# Swapping side chains on a nanobody against a Campylobacter DUF779 protein

The target, a DUF779 domain-containing protein from an unclassified Campylobacter: MLKASKNALDLIEKLKALYPNFIIYVSGGCCDGSALMVYDDFKLGENDYKLGEIENIGIFVHIKHYKAYLEGKNLELDATRGRGSEFSLDYELNEHFLLHSELCEI

The starting nanobody: QVQLVESGGGLVQSGDSLRLSCTASGRIGSNYELGWYRQAPGKRRELVADILSNGNLLYADSVKGRFTISRDNTKDTVYLQMNSLKPEDTAVYYCNAYDTRTPRDYWGKGTQVTVSS

The predicted pose of the binder on its target:
């Protein structure tokens, strides 16, 4: 199941203050340096799987990565200090999301 | 822009083998995952096989042990070896390139595979 840490909830609140609508997208796979991306202009398609919602924010991943890495796992959305991807909206906040699972951390 | 060209489809008998090829044009970096999907009439397009960015191979349960995906990185070509074909494998097979950074799927036009009993 998908839970969120206090750090993740705090970052979501900061982002809500700046962006009226956004999603979180798990880019890439587990254990390969993947990043969780924050987008406000992402168009969801047939291959995008919804992991869940945290504070009305959808968390998505490509269906093949869900099946390969995440299916059947307990998942926790977390956040930490430091810049993630320059293409993610949280870049300028100097914080980024993490996804923890039973087998590896994202 | 990534363009994908599939080849190797056709009409075969149950139990036969086919090998599909897909050549990618444009810039293919290490962040791309190459794979195959299929769509039978009246059904959603489904994953068949994929080479993930970490090198691991992913197969649909329905094809495990019969299909093998491989890649020739020197030619940006991905292959699907399909053995022990069954009528339920009948579908249009699509090559897929997935850019894990953007993220974005790119699709070929598809190649028809028909397996008669």
């Amino acid at each position: 199941m998908l839970k969120a840490s206090k750090n993740a909830l705090d970052l979501i609140e900061k982002l809500k203050a700046l962006y009226p609508n956004f999603i979180i997208y798990v880019s890439g796979g587990c254990c390969d340096g993947s990043a969780l991306m924050v987008y406000d202009d992402f168009k969801l398609g047939e291959n995008d799987y919804k992991l869940g919602e945290i504070e009305n924010i959808g968390i998505f991943v490509h269906i093949k990565h869900y099946k390969a890495y995440l299916e059947g796992k307990n998942l926790e959305l977390d956040a930490t200090r430091g810049r993630g991807s320059e293409f993610s909206l949280d870049y300028e906040l100097n914080e980024h999301f993490l996804l923890h699972s039973e087998l590896c951390e994202i | 822009q990534v363009q994908l060209v599939e080849s190797g489809g056709g009409l075969v008998q149950s139990g036969d083998s086919l090998r599909l090829s897909c050549t990618a044009s444009g810039r293919i970096g290490s962040n791309y995952e190459l794979g195959w999907y299929r769509q039978a009439p009246g059904k959603r397009r489904e994953l068949v096989a994929d080479i993930l960015s970490n090198g691991n191979l992913l197969y649909a349960d329905s094809v495990k042990g019969r299909f093998t995906i491989s890649r020739d990185n020197t030619k940006d070509t991905v292959y699907l070896q399909m053995n022990s074909l069954k009528p339920e494998d009948t579908a249009v097979y699509y090559c897929n390139a997935y850019d894990t950074r953007t993220p974005r799927d790119y699709w070929g036009k598809g190649t028809q595979v028909t397996v008669s009993s």

The site spanned a target helix bearing K64, H65 and Y69, strands bearing Y25, Y39 and H62, and nearby loops. The nanobody met the helix mainly through CDR1 and CDR2, while CDR3 lay against the strands. Numbering is sequential along each chain, with no antibody scheme.

All structures and outcomes here were computed, and none was tested by experiment. Each variant was made from and compared with the parent, the best design up to that point. Swaps always refer to the nanobody.

## 1. N56→G

With N56→G, predicted binding was essentially unchanged. Neither asparagine nor glycine at this CDR2 position made a steady contact with the target, so there was apparently little to lose. The starting design remained the parent.

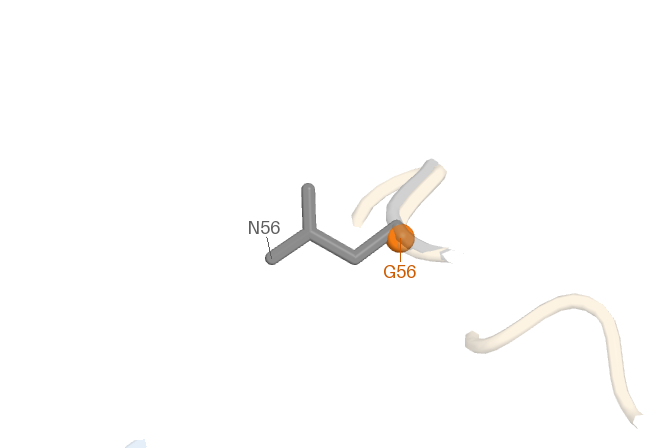
N56→G, with no target residue near enough to draw; close-ups show the old side chain in gray, the new in orange and target residues in blue. The close-ups each come from a single predicted structure, whose polar contacts are dashed; only those that persist from model to model count as bonds in the text.

## 2. E33→Y + Y98→H + D105→P

This variant ranked far lower and was dropped. In the parent, CDR1's E33 formed a salt bridge with target K64 and a hydrogen bond with H65. In CDR3, Y98 lay against target H62, K64 and H65, and D105 hydrogen-bonded to H62. The variant could not be placed reliably on the target, and no single swap could be blamed.

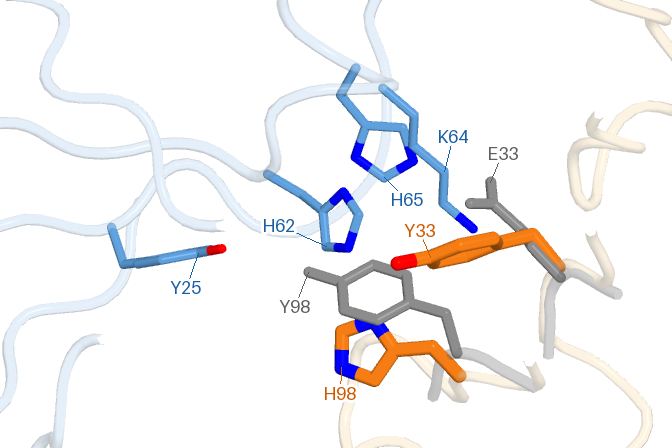
Y98→H and E33→Y, overlaid on the parent's pose, with target Y25, H62, K64 and H65.

## 3. L52→S

Predicted binding was much weaker after L52→S. The CDR2 leucine had rested against target Y69, and with serine the binding orientation became uncertain. A small polar side chain probably could not replace leucine's hydrophobic cover of the ring. L52 stayed.

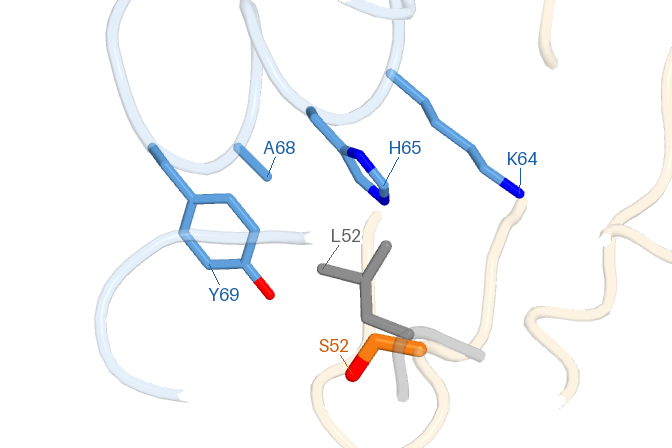
L52→S, overlaid on the parent's pose, near target K64, H65, A68 and Y69.

## 4. D105→N

D105→N left the ranking about level. The aspartate's hydrogen bond to target H62 faded to a glancing contact, while nanobody Y98 gained a hydrogen bond to the backbone of target S27. Either the two offset each other or neither mattered much. The swap was not kept.

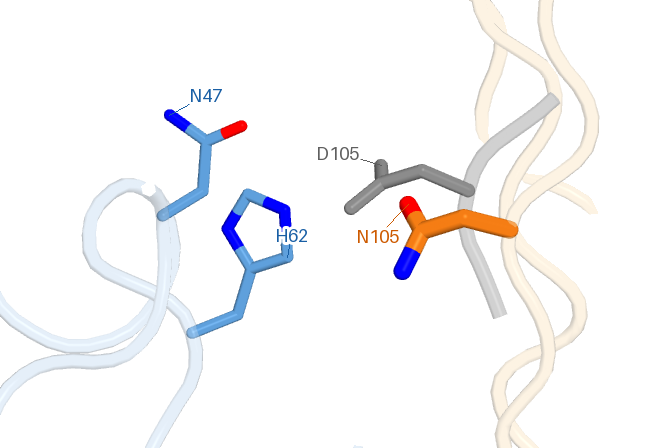
D105→N beside target N47 and H62.

## 5. Y98→W

Computed binding went up with Y98→W. Tryptophan kept tyrosine's contacts with target H62, K64 and H65, reached Y25 as well, and hydrogen-bonded to the S27 backbone. Nanobody P103 also gained contact with target M37. The larger indole, which carries an NH donor, seemed to span the space between helix and strands better. This variant became the parent.

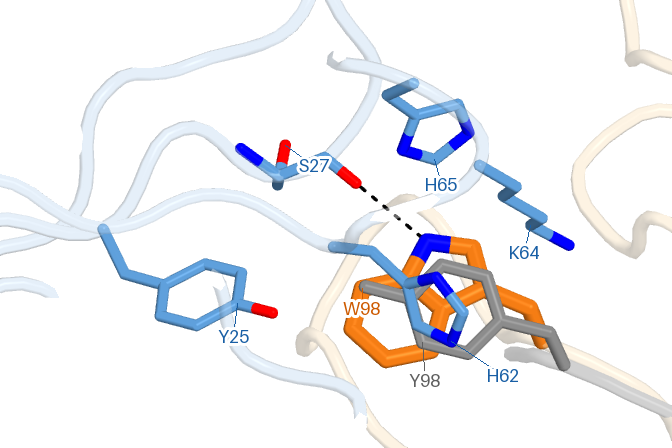
Y98→W among target Y25, S27, H62, K64 and H65.

## 6. E33→D + P103→N + D105→E

Together these swaps were expected to hurt, and the parent stood. They shortened the nanobody acid that paired with target K64, lengthened the one bonded to H62, and removed a CDR3 proline nestled against Y25, S27, M37 and Y39. No dependable pose emerged, so their separate effects could not be read.

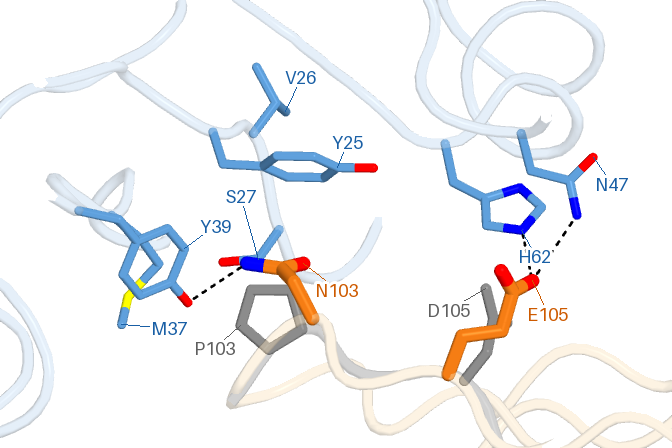
P103→N and D105→E, with target residues including Y25, M37, Y39 and H62.

## 7. T102→H

T102→H made predicted binding much stronger and was carried forward. In the parent, this CDR3 threonine leaned on target F87. Histidine held that contact and also packed against target Y39 and hydrogen-bonded to it. A flat ring with polar nitrogens plausibly suited a patch offering both aromatic surface and a hydrogen-bonding partner.

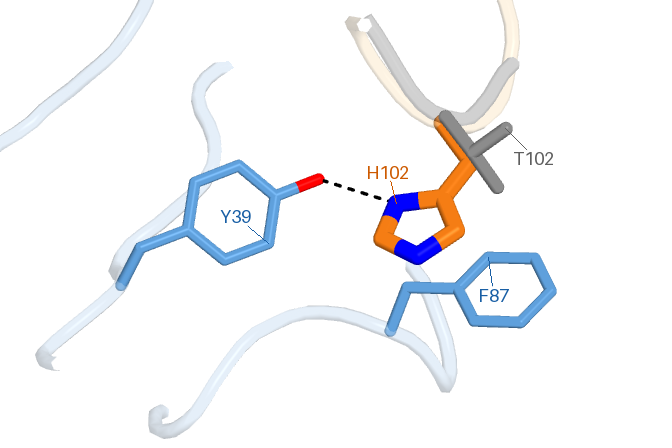
T102→H next to target Y39 and F87.

## 8. W98→Y

Going back with W98→Y ranked far lower. Tyrosine still met target H62, K64 and H65 but lost Y25 and the bond to the S27 backbone. Nanobody H102 and P103 both stopped packing against target Y39, and P103 traded M37 for F42. Tryptophan, which was retained, thus appeared to help seat its CDR3 neighbours too.

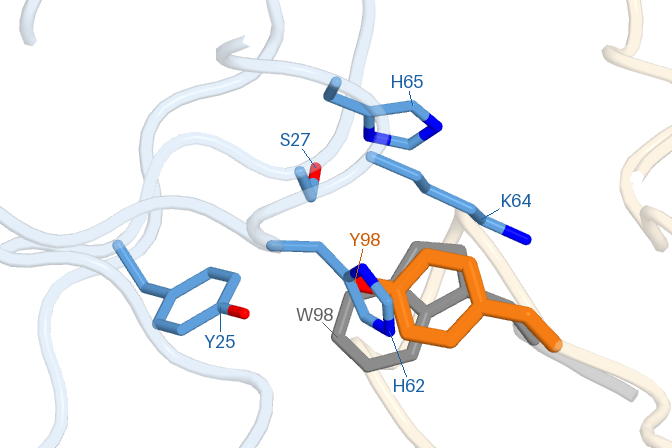
W98→Y with target Y25, S27, H62, K64 and H65.

## 9. W98→V

Computed binding fell sharply with W98→V. Valine reached only target H62 and K64, and nanobody P103 again lost M37 and Y39. New contacts between framework Y37 and target N47 did not compensate. Hydrophobic character alone seemed insufficient without the indole's reach, and W98 stayed.

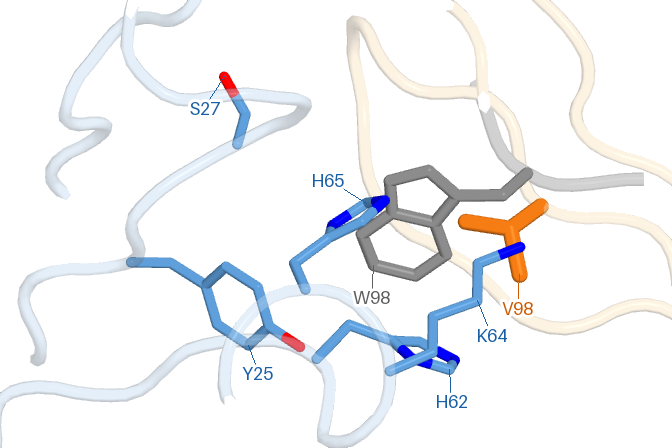
W98→V with target Y25, S27, H62, K64 and H65.

## 10. E33→I + N54→Y + D105→A

This combination was expected to hurt badly and was set aside. It removed the acid facing target K64 and H65, put a bulky ring in place of a CDR2 asparagine hydrogen-bonded to target Y69, and trimmed an aspartate that only grazed H62. The pose became unreliable. Losing the salt bridge was a plausible cause, but it was not isolated.

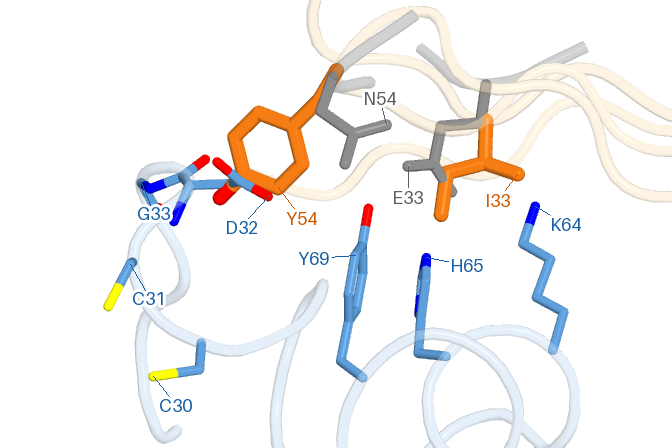
N54→Y and E33→I, overlaid on the parent's pose, with target residues including D32, K64, H65 and Y69.

## 11. S53→L

Predicted binding was stronger with S53→L, which gave the new parent. The CDR2 serine had only brushed target D32 and Y69, whereas leucine packed against D32 in a target loop. Nanobody E33 now also sat near D32, an unfavorable pairing of negative charges. The added packing presumably outweighed that repulsion.

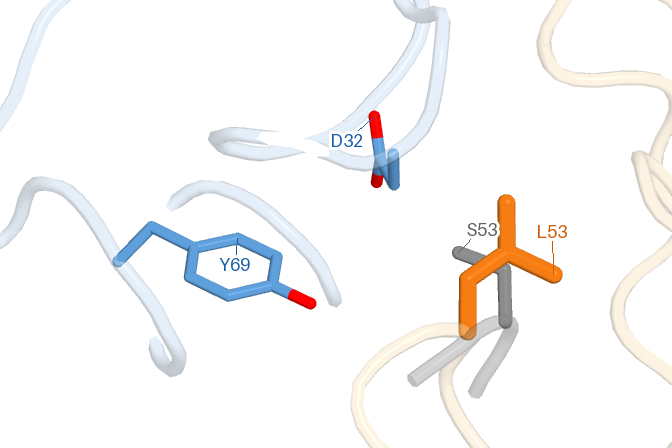
S53→L near target D32 and Y69.

## 12. P103→N

On its own, P103→N ranked far lower and was rejected. Proline had fitted against target Y25, S27, M37 and Y39, and asparagine left the model without a settled pose. The ring probably supplied both a compact nonpolar surface and a constraint on CDR3's shape. This swap may also have contributed to the drop in variant 6.

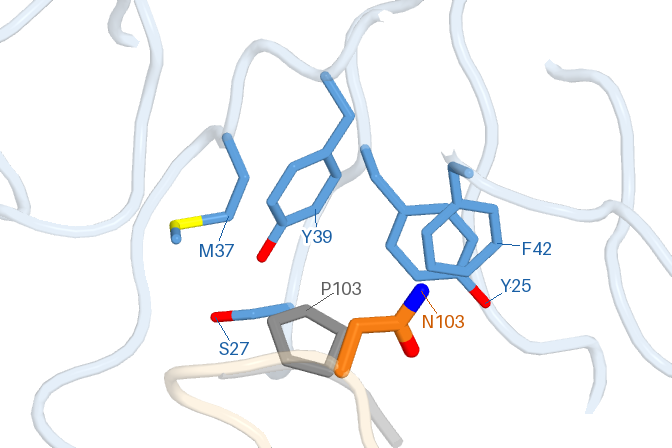
P103→N, overlaid on the parent's pose, with target Y25, S27, M37, Y39 and F42.

## 13. N54→D + N56→I + L58→I

Computed binding rose with these CDR2 swaps, and all were carried forward. N54 had by now only slight contact with target Y69, while D54 packed against it and hydrogen-bonded to it. I56 lay on target A68 and Y69, where asparagine had made no steady contact. I58 only skimmed K64 and A68, loosening leucine's contact with K64, but nanobody L52 gained target K64 and H65. CDR2 seemed to fit the helix better overall, though no swap could be credited alone.

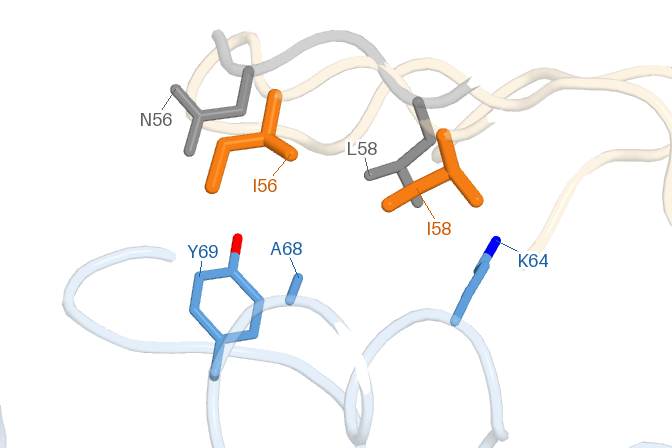
L58→I and N56→I along target K64, A68 and Y69.

## 14. E33→L + L53→I + I58→T

Predicted binding was far weaker for this variant, which was discarded. Leucine at 33 removed the repulsion with target D32, but also the means of bonding to K64 and H65. The other swaps altered the side chain resting on D32 and the one skimming K64 and A68. With no trustworthy pose, the cause remained open.

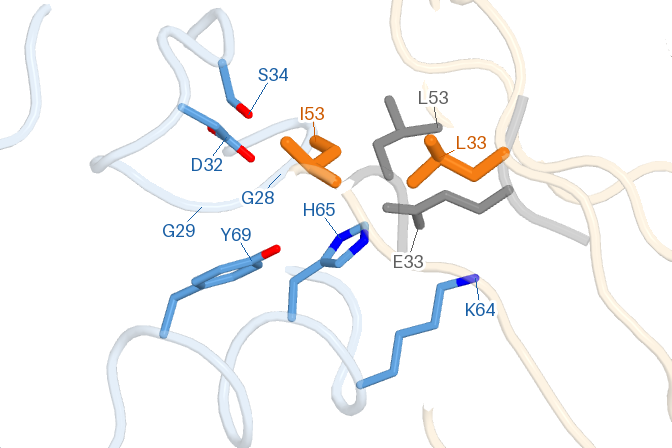
L53→I and E33→L, with target residues including D32, K64, H65 and Y69.

## 15. I58→P

I58→P sent computed binding steeply down, so I58 stayed. Isoleucine had made only light contact with target K64 and A68, and proline still grazed K64, while framework Y37 and L47 gained target contacts. These changes did not explain the drop. Proline, which lacks a backbone NH, may have strained this stretch of the nanobody.

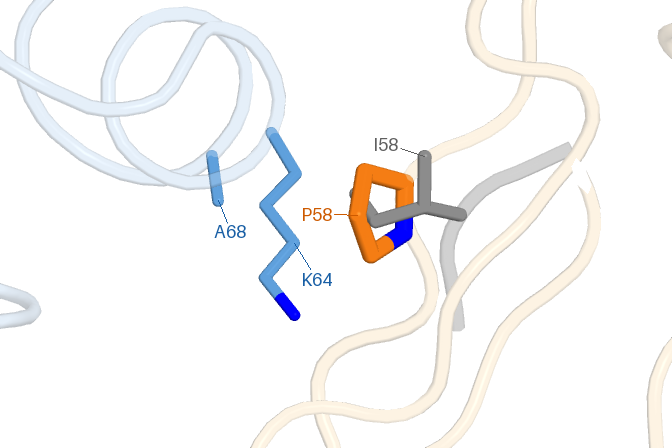
I58→P beside target K64 and A68.

## 16. I56→L

The ranking hardly moved with I56→L, and the parent was kept. Isoleucine had packed against target A68 and Y69, whereas leucine just brushed A68. That packing therefore seemed dispensable, a caution against assigning variant 13's gain to I56.

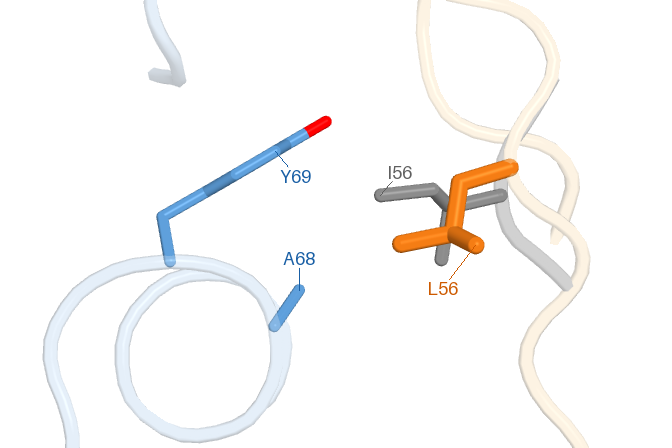
I56→L near target A68 and Y69.

## 17. P103→M

P103→M was expected to hurt greatly and was not adopted. Methionine still met target Y25, S27 and Y39 but exchanged M37 for F42. Farther off, nanobody E33 stopped packing against target H65, and framework Y37 lost a hydrogen bond to H62. Since both polar and nonpolar replacements fared poorly, proline's shape and rigidity were probably what counted.

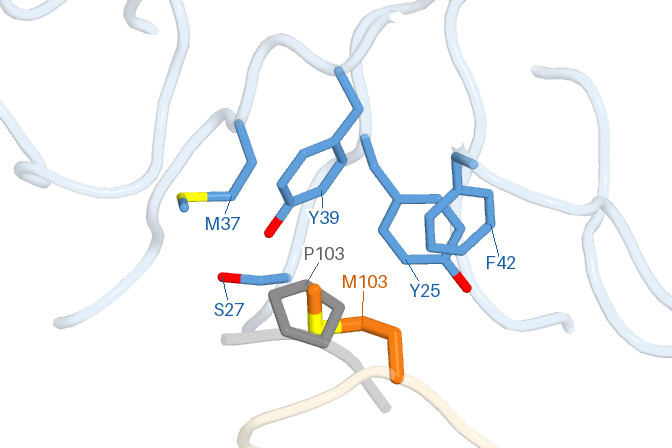
P103→M among target Y25, S27, M37, Y39 and F42.

## The resulting design

The best design was variant 13, carrying S53→L + N54→D + N56→I + L58→I + Y98→W + T102→H. It ranked far higher than the start, and its interface was modelled with confidence.

Its sequence: QVQLVESGGGLVQSGDSLRLSCTASGRIGSNYELGWYRQAPGKRRELVADILLDGILIYADSVKGRFTISRDNTKDTVYLQMNSLKPEDTAVYYCNAWDTRHPRDYWGKGTQVTVSS

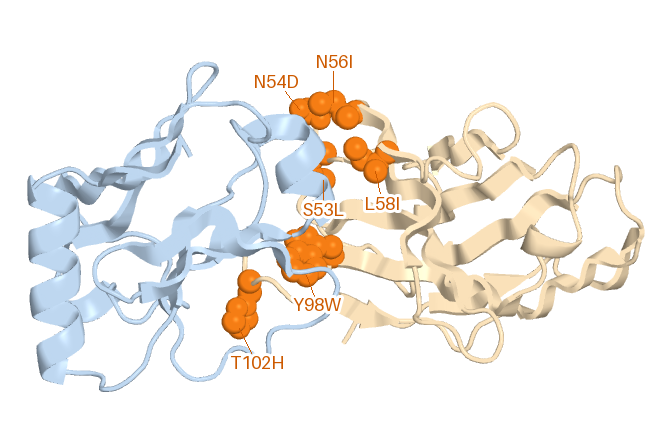
The final complex, with the target in pale blue, the nanobody in pale orange and side chains that differ from the start as orange spheres.

## What the predictions favor

In CDR3, the predictions favored three rings: tryptophan at 98 to span target Y25, H62, K64 and H65 and bond to the S27 backbone, histidine at 102 against target Y39 and F87, and proline at 103 against target Y25, M37 and Y39.

In CDR2, they favored leucine at 52 against the target helix and at 53 against target D32. D54, bonded to target Y69, came as part of a favorable set, while position 56 was tolerant. Nanobody E33 and D50 paired with target K64, and framework R44 with target E46. Every variant that changed E33 ranked lower, although each carried other swaps too.

The changes to avoid were a smaller side chain at 98, serine at 52, proline at 58 and replacement of P103. Keeping an acid within reach of target K64 also looked prudent.